# Editing a nanobody against a Mesorhizobium DUF4279 protein

The nanobody covers a patch of strands and neighboring loops on a DUF4279 domain-containing protein from Mesorhizobium. This surface mixes basic and acidic side chains with aromatic rings.

Target sequence: MAEISQSSASLRLFGDDLDPAELTKLLAGQPTYAVRKGDLHTYPPSQPPRIALKGLWRLSSESGKGDQLDHQIASILKTLTSDLGIWADLVRRFKVDMFCGVWLDEENQGLGFTPGTLQMLGERGIKLDLDIYYGLEPDLLAAQPLAK

Starting nanobody: EVQLVESGGGLVQPGGSLRLSCAASGRTIRYYSLAWYRQAPGKGRELVAGITRNGNTEYADSVKGRFTISRDNAKNTLYLQMNSLRPEDTAVYYCAAVRGFGLDYIEDDPGLWPYWGQGTLVTVSS

Predicted starting complex, target first:
Amino acid sequence: MAEISQSSASLRLFGDDLDPAELTKLLAGQPTYAVRKGDLHTYPPSQPPRIALKGLWRLSSESGKGDQLDHQIASILKTLTSDLGIWADLVRRFKVDMFCGVWLDEENQGLGFTPGTLQMLGERGIKLDLDIYYGLEPDLLAAQPLAK
Amino acid sequence: EVQLVESGGGLVQPGGSLRLSCAASGRTIRYYSLAWYRQAPGKGRELVAGITRNGNTEYADSVKGRFTISRDNAKNTLYLQMNSLRPEDTAVYYCAAVRGFGLDYIEDDPGLWPYWGQGTLVTVSS
Repeated sequence: MAEISQSSASLRLFGDDLDPAELTKLLAGQPTYAVRKGDLHTYPPSQPPRIALKGLWRLSSESGKGDQLDHQIASILKTLTSDLGIWADLVRRFKVDMFCGVWLDEENQGLGFTPGTLQMLGERGIKLDLDIYYGLEPDLLAAQPLAK
Repeated sequence: EVQLVESGGGLVQPGGSLRLSCAASGRTIRYYSLAWYRQAPGKGRELVAGITRNGNTEYADSVKGRFTISRDNAKNTLYLQMNSLRPEDTAVYYCAAVRGFGLDYIEDDPGLWPYWGQGTLVTVSS
């Protein structure tokens, strides 16, 4: 099988003026993590809390074996608003991406995206950003949630 | 696996300048997001400045206009130029690296950074 060993997806919005409650309302969905600039980070628990440098709203998929990336992206977007006017406003106000991890365990592997998922990303103006790793266990950065 | 070693710390008077360096080995830093964190006595590690793989920079408000982060991928080295130093800048300074976060943005929670140097002490006192 030429499919990848693991994948993950996270929708991220960053901004100095980001209000997590506002974004949760506009996006019509709950984040897996959010923080306002100037508030304390409460994760990870192994360090004293730290003041957030910028606001963040993040919704992460569960990590998945095999080529689950298309499904992970689509599942995130389907839980959120389909109002493209709202998306256009958010992309103008904030830095927005779909940040994805792709883990390879063989030298020649591939993944695919359906036209529907690509259309959802494109019409919302969401940049797709892939970190591709070879020969590593999924590096979750220990404290970075993938689907908590 | 990337290994990081800081240098350039020392004792300096208020208003002075220092330049910190972080020499990386084992892997090229070209594809890493990089950051300087600091830890004052009795406090947690706080992000001072970050620089993305695309060269975008982010700064804590307390250092904006005084500190400049930069990277030299050819020399495999991260720098922090610290000007107009204040006693409250006294801390152990750490460099950190991650292959994650994508190309453009820094996530500033220290628990998300897997690779750290051992630290270099900066003391600002008269």

All structures and binding effects here are computed, and none is measured. Numbering runs sequentially along each chain. Each step is compared with the baseline, the best design so far.

## Step 1: G100D and L103D

In the binder's CDR3 loop, Gly100 grazes target Phe99, Asp131 and Tyr133, and Leu103's backbone hydrogen-bonds to target Asp129. How do two aspartates change affinity?

They probably lower it greatly, and no reliable pose emerges. Repulsion from the target's aspartates is a plausible cause.

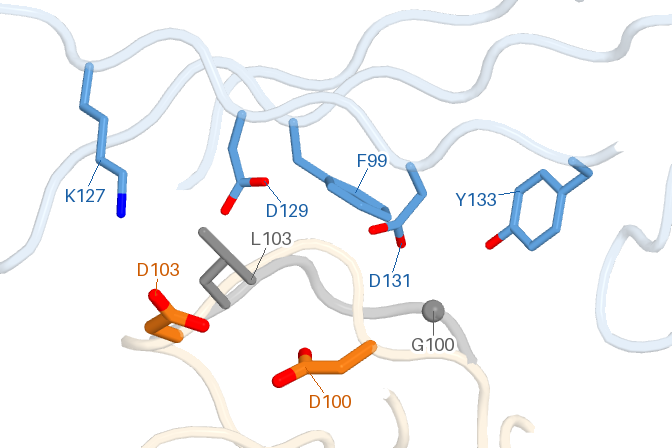
G100D and L103D overlaid on the earlier pose near target Asp129 and Asp131, with old side chains gray, new ones orange and target residues blue. Each close-up shows one of several predicted models, with close polar atoms joined by dashes; the description keeps to bonds found in a majority of the models.

## Step 2: Y59F and Y105F

Binder Tyr59, in CDR2, has no lasting contact, while Tyr105 rests against target Phe14, Lys95 and Asp97. True or false: removing both hydroxyls would favor binding?

False; predicted binding is about the same, so the baseline stays. Phe105 keeps those partners, suggesting that the ring does the work. Phe59 brushes target Leu53.

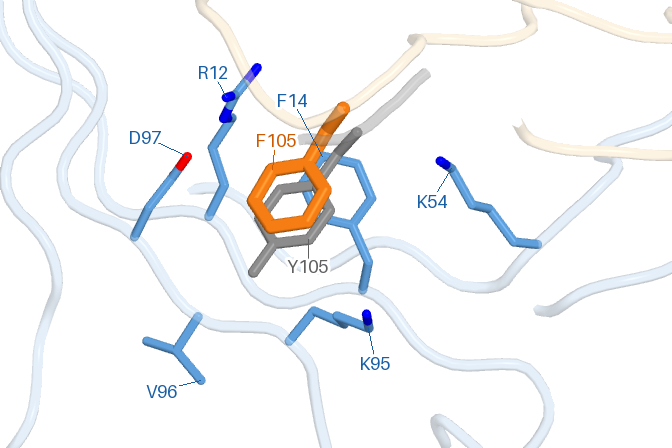
Y105F beside target Phe14, Lys95 and Asp97.

## Step 3: Y105F, I106F and L112E

Next to binder Tyr105, Ile106's backbone bonds to target Lys54, while binder Leu112 skims target Leu141, Ala143 and Gln144. What affinity change is expected?

A decrease, with no dependable pose. Extra bulk at 106 or charge at 112 could be responsible.

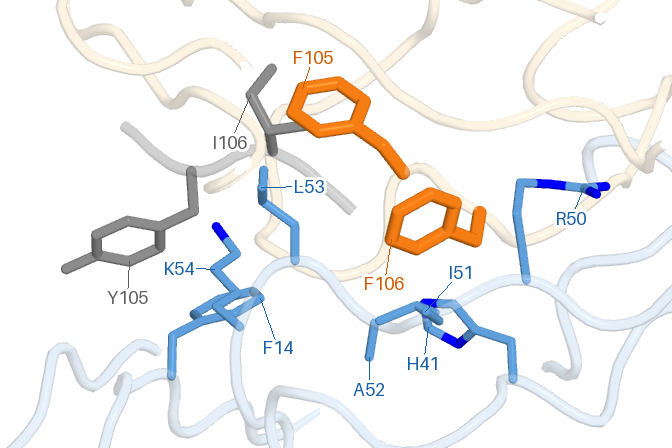
Y105F and I106F overlaid on the earlier pose near target Phe14, Leu53 and Lys54.

## Step 4: R99M, L103K and D108Q

Binder Arg99 lies against target Tyr133, Leu103 bonds to target Asp129, and Asp108 hydrogen-bonds to target His41 and Leu53. Do these edits make the binder stickier?

No, it is predicted to be far less sticky. Three charges change together, and without a trustworthy pose the cause stays open.

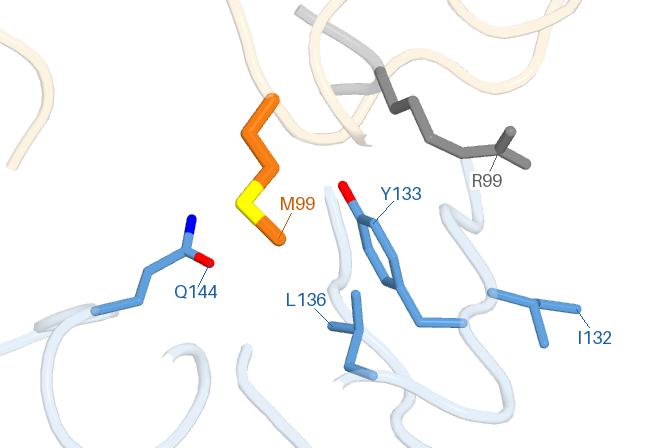
R99M near target Tyr133 and Leu136.

## Step 5: G100Y and P110H

Binder Gly100 lightly touches target Phe99, Asp131 and Tyr133, and Pro110 leans on target Arg50. How do larger rings change affinity?

They probably lower it. No convincing pose forms, so crowding is only a guess.

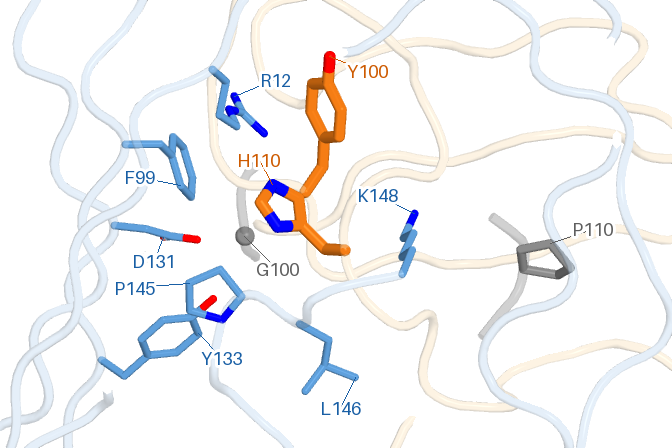
G100Y and P110H with target Phe99, Tyr133 and Leu146.

## Step 6: L103R and D108N

Binder Leu103 bonds to target Asp129, and Asp108 to target His41 and Leu53. True or false: a more positive loop would favor binding?

False; these edits strongly disfavor predicted binding and leave the pose uncertain. Nearby target acids apparently do not guarantee a home for positive charge.

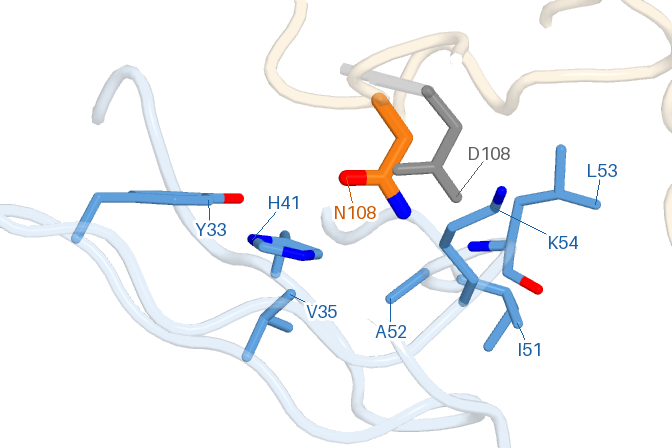
D108N near target His41, Ala52 and Leu53.

## Step 7: E107D, D109G and P114T

Binder Glu107 forms salt bridges with target Arg12 and Arg58 and touches target Phe14. Asp109 rests on target His41, and Pro114 grazes target Leu141. What affinity change is expected?

An increase, and all three edits enter the baseline. Asp107 keeps the same partners, Gly109 touches only lightly, and Thr114 has no stable contact. The pose shifts, bringing framework Tyr37 and Glu46 onto target Arg50 and Ile51. A shorter acid and a more flexible loop may help the binder settle, though no edit is isolated.

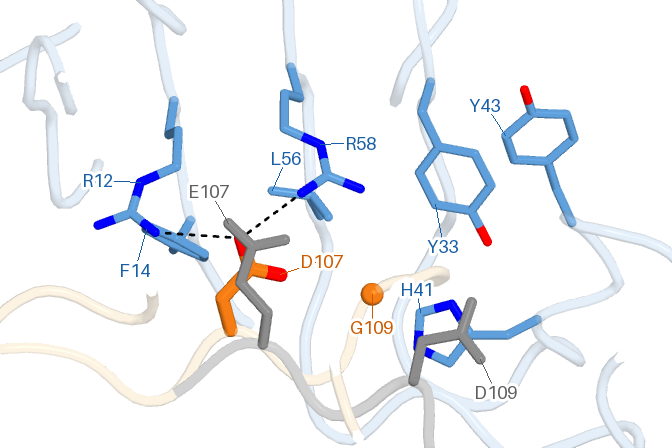
E107D and D109G near target Arg12, His41 and Arg58.

## Step 8: G109Y and Y115W

Binder Gly109 skims target His41, Arg50, Leu56 and Arg58, while Tyr115 has no lasting partner. Do bigger aromatics make the binder stickier?

No, it is modelled as about equally sticky, and neither edit is kept. Tyr109 meets target Tyr33, Leu56 and Arg58, and Trp115 meets target Leu140. Binder Asp108 loses its packing against target Leu53, perhaps offsetting these additions.

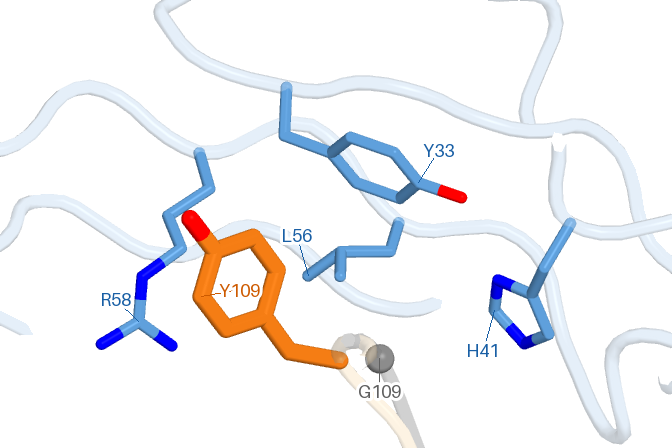
G109Y among target Tyr33, His41, Leu56 and Arg58.

## Step 9: Y105F and I106F

Binder Tyr105 sits against target Phe14, Lys95 and Asp97, and Ile106's backbone bonds to target Lys54. How do two phenylalanines change affinity?

They probably lower it, despite new contacts elsewhere. Phe105 retains its partners, but Phe106 trades the hydrogen bond for packing against target Leu53. Since Y105F is tolerated in step 2, I106F is the likelier cause.

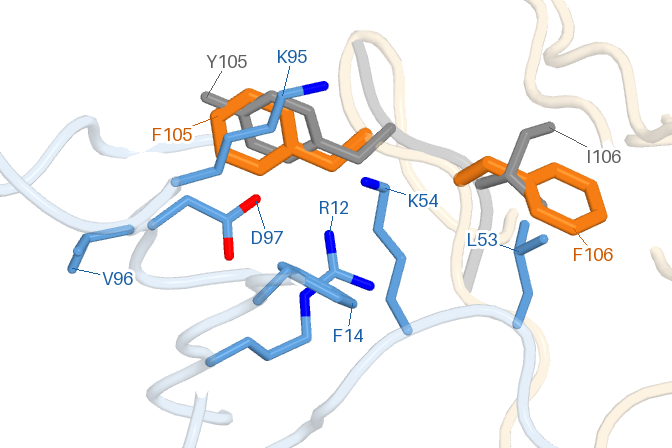
Y105F and I106F near target Phe14, Leu53 and Lys54.

## Step 10: F101Y, D107T and P110G

Binder Phe101's backbone bonds to target Arg12, Asp107 pairs with target Arg12 and Arg58, and Pro110 now rests on target Tyr33 and Tyr43. True or false: these edits would favor binding?

False; they are predicted to disfavor it. In a shifted pose, Tyr101 meets target Phe99 and Gly110's backbone bonds to target Arg58, but Thr107 merely brushes target Lys54. Losing both salt bridges may outweigh the gains.

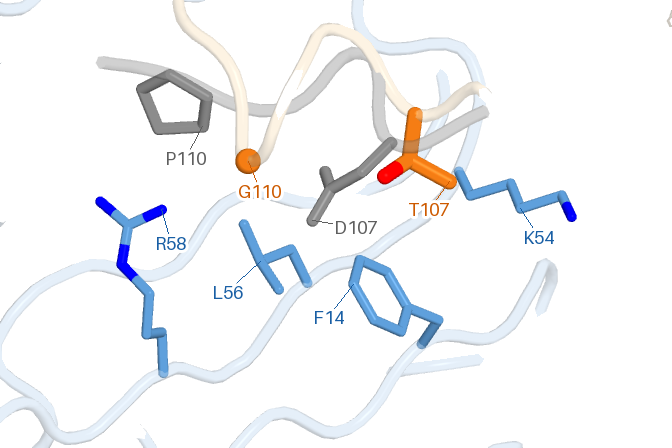
P110G and D107T near target Lys54 and Arg58, with the old binder overlaid on the new pose.

## Step 11: L103S, G109D and T114P

Binder Leu103 now only grazes target Asp129, Gly109 makes light contacts around target His41, and Thr114 has none that last. What affinity change is expected?

A large decrease. Ser103 hydrogen-bonds to target Arg12, and Asp109 pairs with target Arg58. Binder Phe101 and Asp107 both lose their bonds to Arg12, so the new interactions may displace more useful ones.

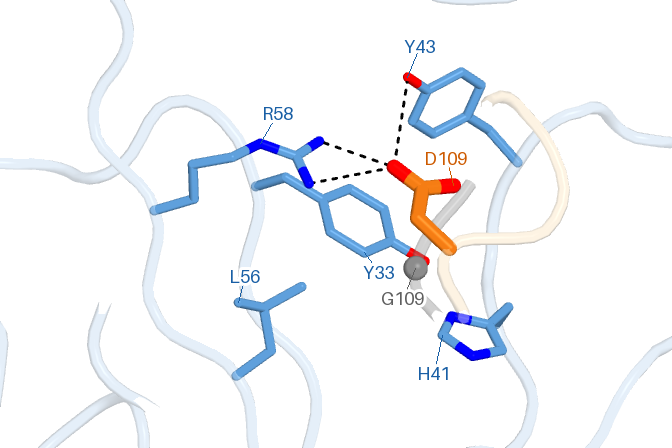
G109D beside target Tyr33 and Arg58.

## Step 12: L103R and D108H

Binder Leu103 lies near target Asp129, and Asp108 hydrogen-bonds to target His41, Arg50 and Leu53. Do these replacements make the binder stickier?

No, it is computed to be much less sticky, with no reliable pose. As in steps 4 and 6, a positive 103 accompanies loss of the acid at 108, and either could be to blame.

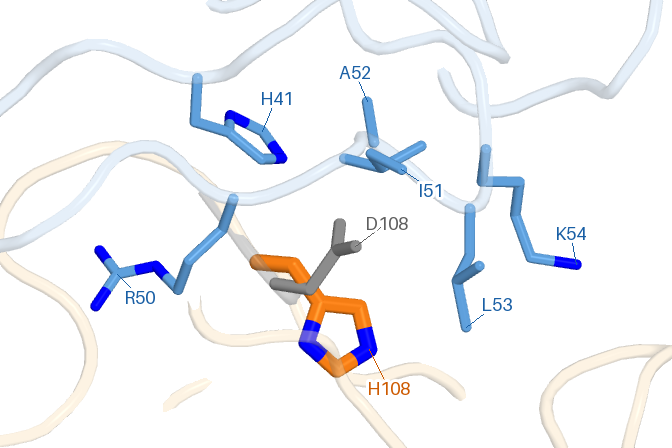
D108H near target His41, Arg50 and Leu53.

## Step 13: R27N, D104I and I106V

Binder Arg27, in CDR1, bonds to target Asp139's backbone. Asp104 pairs with target Lys127 while close to the like-charged Asp129, and Ile106 bonds to target Lys54. How do these edits change affinity?

They probably lower it. The pose moves, Asn27 and Ile104 have no stable partners, and Val106 only skims target Phe14. Any of the lost polar links could matter.

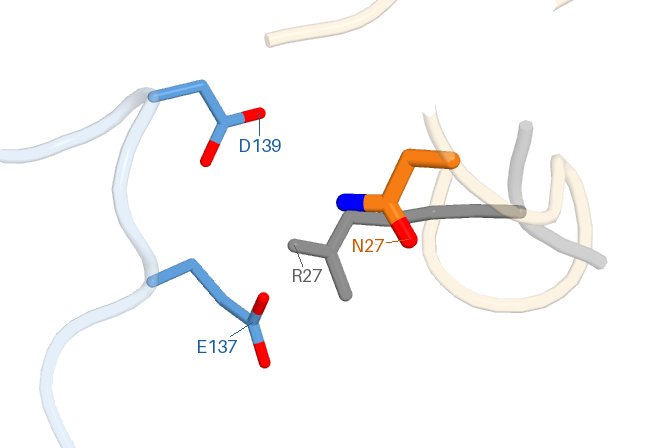
R27N near target Glu137 and Asp139.

## Step 14: G55D and P110A

Binder Gly55, in CDR2, has no lasting contact, while Pro110 lies against target Tyr33 and Tyr43. True or false: this pair would favor binding?

True, as predicted, and both join the baseline. Asp55 gains no partner, and Ala110 brushes target Arg58 and Leu146. The backbones of binder Gly102, Gly109 and Trp113 gain bonds to target Asp131, Arg58 and Gln47, respectively, although Asp108 loses its bonds to target His41. Removing proline's constraint may let the loop fit better, but G55D could contribute.

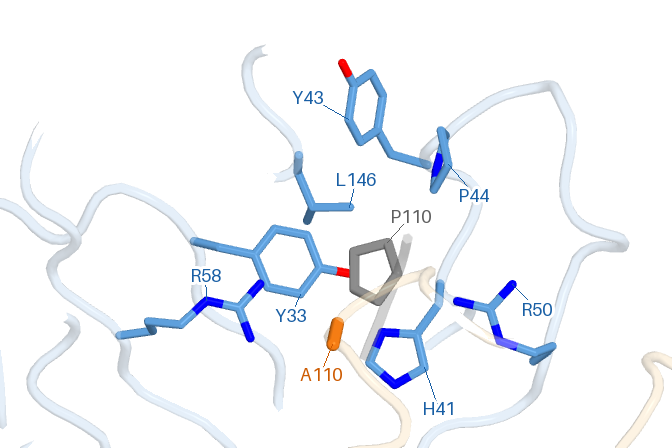
P110A near target Tyr33, Tyr43, Arg58 and Leu146.

## Step 15: F101G and L103G

Binder Phe101's backbone bonds to target Arg12, and Leu103 grazes target Asp129. What affinity change is expected without their side chains?

None to speak of, so the baseline holds. Gly101's backbone bonds to target Asp131, and Gly103 skims target Phe99 and Asp129. Neither large side chain seems essential.

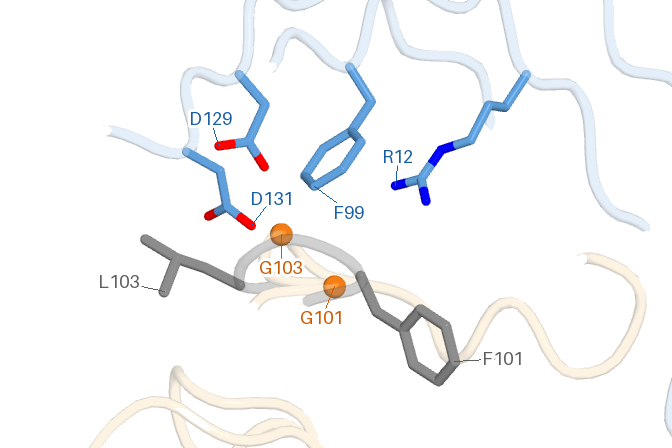
F101G and L103G near target Arg12, Phe99, Asp129 and Asp131.

## Step 16: L103S and G111I

Binder Leu103 lightly touches target Asp129, as Gly111 does target Tyr43, Pro44, Gln47 and Arg50. Do these edits make the binder stickier?

No, it is predicted to be less sticky. The pose shifts, with Ile111 brushing target Pro44 and Gln47. Ser103 again bonds to target Arg12 while binder Asp107 loses that salt bridge, suggesting competition, though G111I may share the blame.

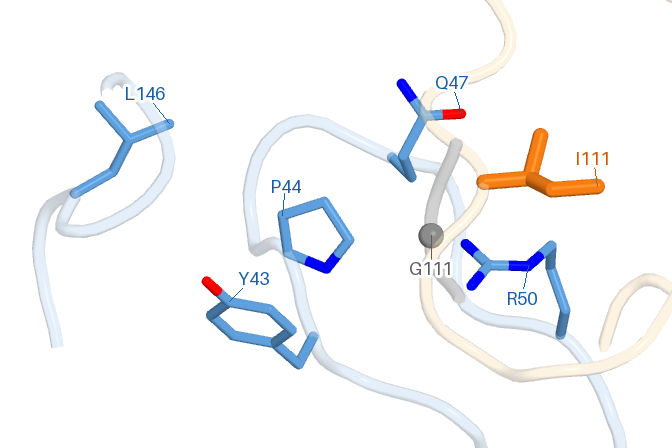
G111I near target Pro44 and Gln47.

## Step 17: S33T and F101G

Binder Ser33, in CDR1, has no stable contact, and Phe101's backbone bonds to target Arg12. How do these edits change affinity?

They probably raise it, and both are kept. Thr33 gains no partner, and Gly101's backbone bonds to target Asp131 in place of binder Gly102's. Other contacts are lost too, so the contacts do not explain the gain.

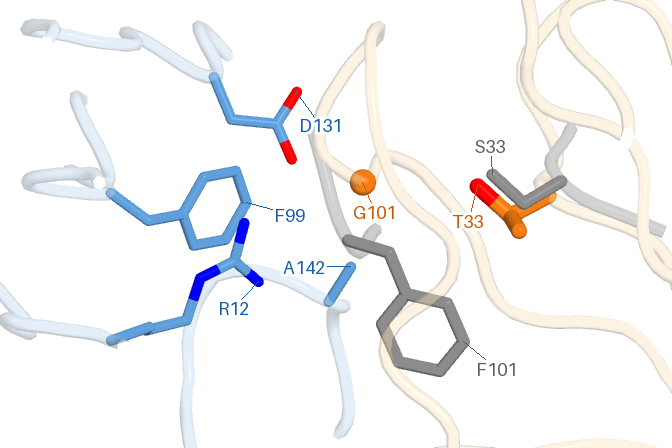
F101G and S33T with target Arg12, Phe99 and Asp131.

## What does this target want from a binder?

The best design carries S33T, G55D, F101G, E107D, D109G, P110A and P114T. It is predicted to bind far better than the start, with a confidently modelled interface.

Final nanobody: EVQLVESGGGLVQPGGSLRLSCAASGRTIRYYTLAWYRQAPGKGRELVAGITRNDNTEYADSVKGRFTISRDNAKNTLYLQMNSLRPEDTAVYYCAAVRGGGLDYIDDGAGLWTYWGQGTLVTVSS

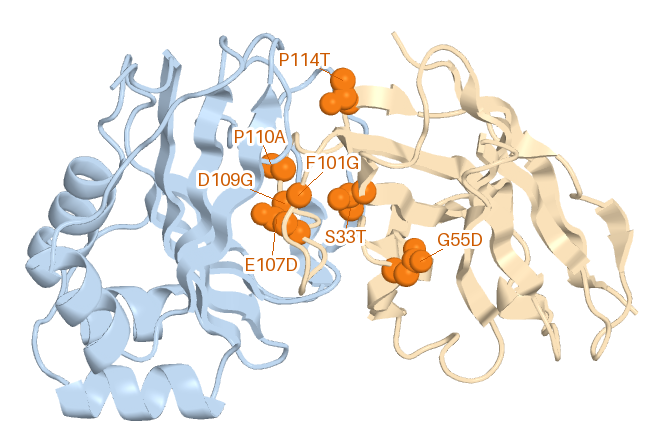
The final complex, with the target pale blue, the binder pale orange and side chains that differ from the start as orange spheres.

The predictions favor an interface carried by CDR3. They favor acids at binder 104, facing target Lys127, at 107, bridging target Arg12 and Arg58, and at 108, beside target His41 and Leu53. An aromatic ring at 105 covers target Phe14 and Lys95, and isoleucine at 106 preserves the backbone bond to target Lys54. Around this core, binder Arg53, Glu58 and Asp61 supply salt bridges, and framework residues cover target Pro48, Arg50, Ile51 and Leu53.

Small residues at binder 101, 109 and 110 accompany the predicted gains, plausibly by helping the backbone form hydrogen bonds. The predictions disfavor variants with a charged residue or serine at 103, replacements for Gly100 or Ile106, or loss of any of the three acids. Because every step combines edits, these preferences for individual positions remain inferences.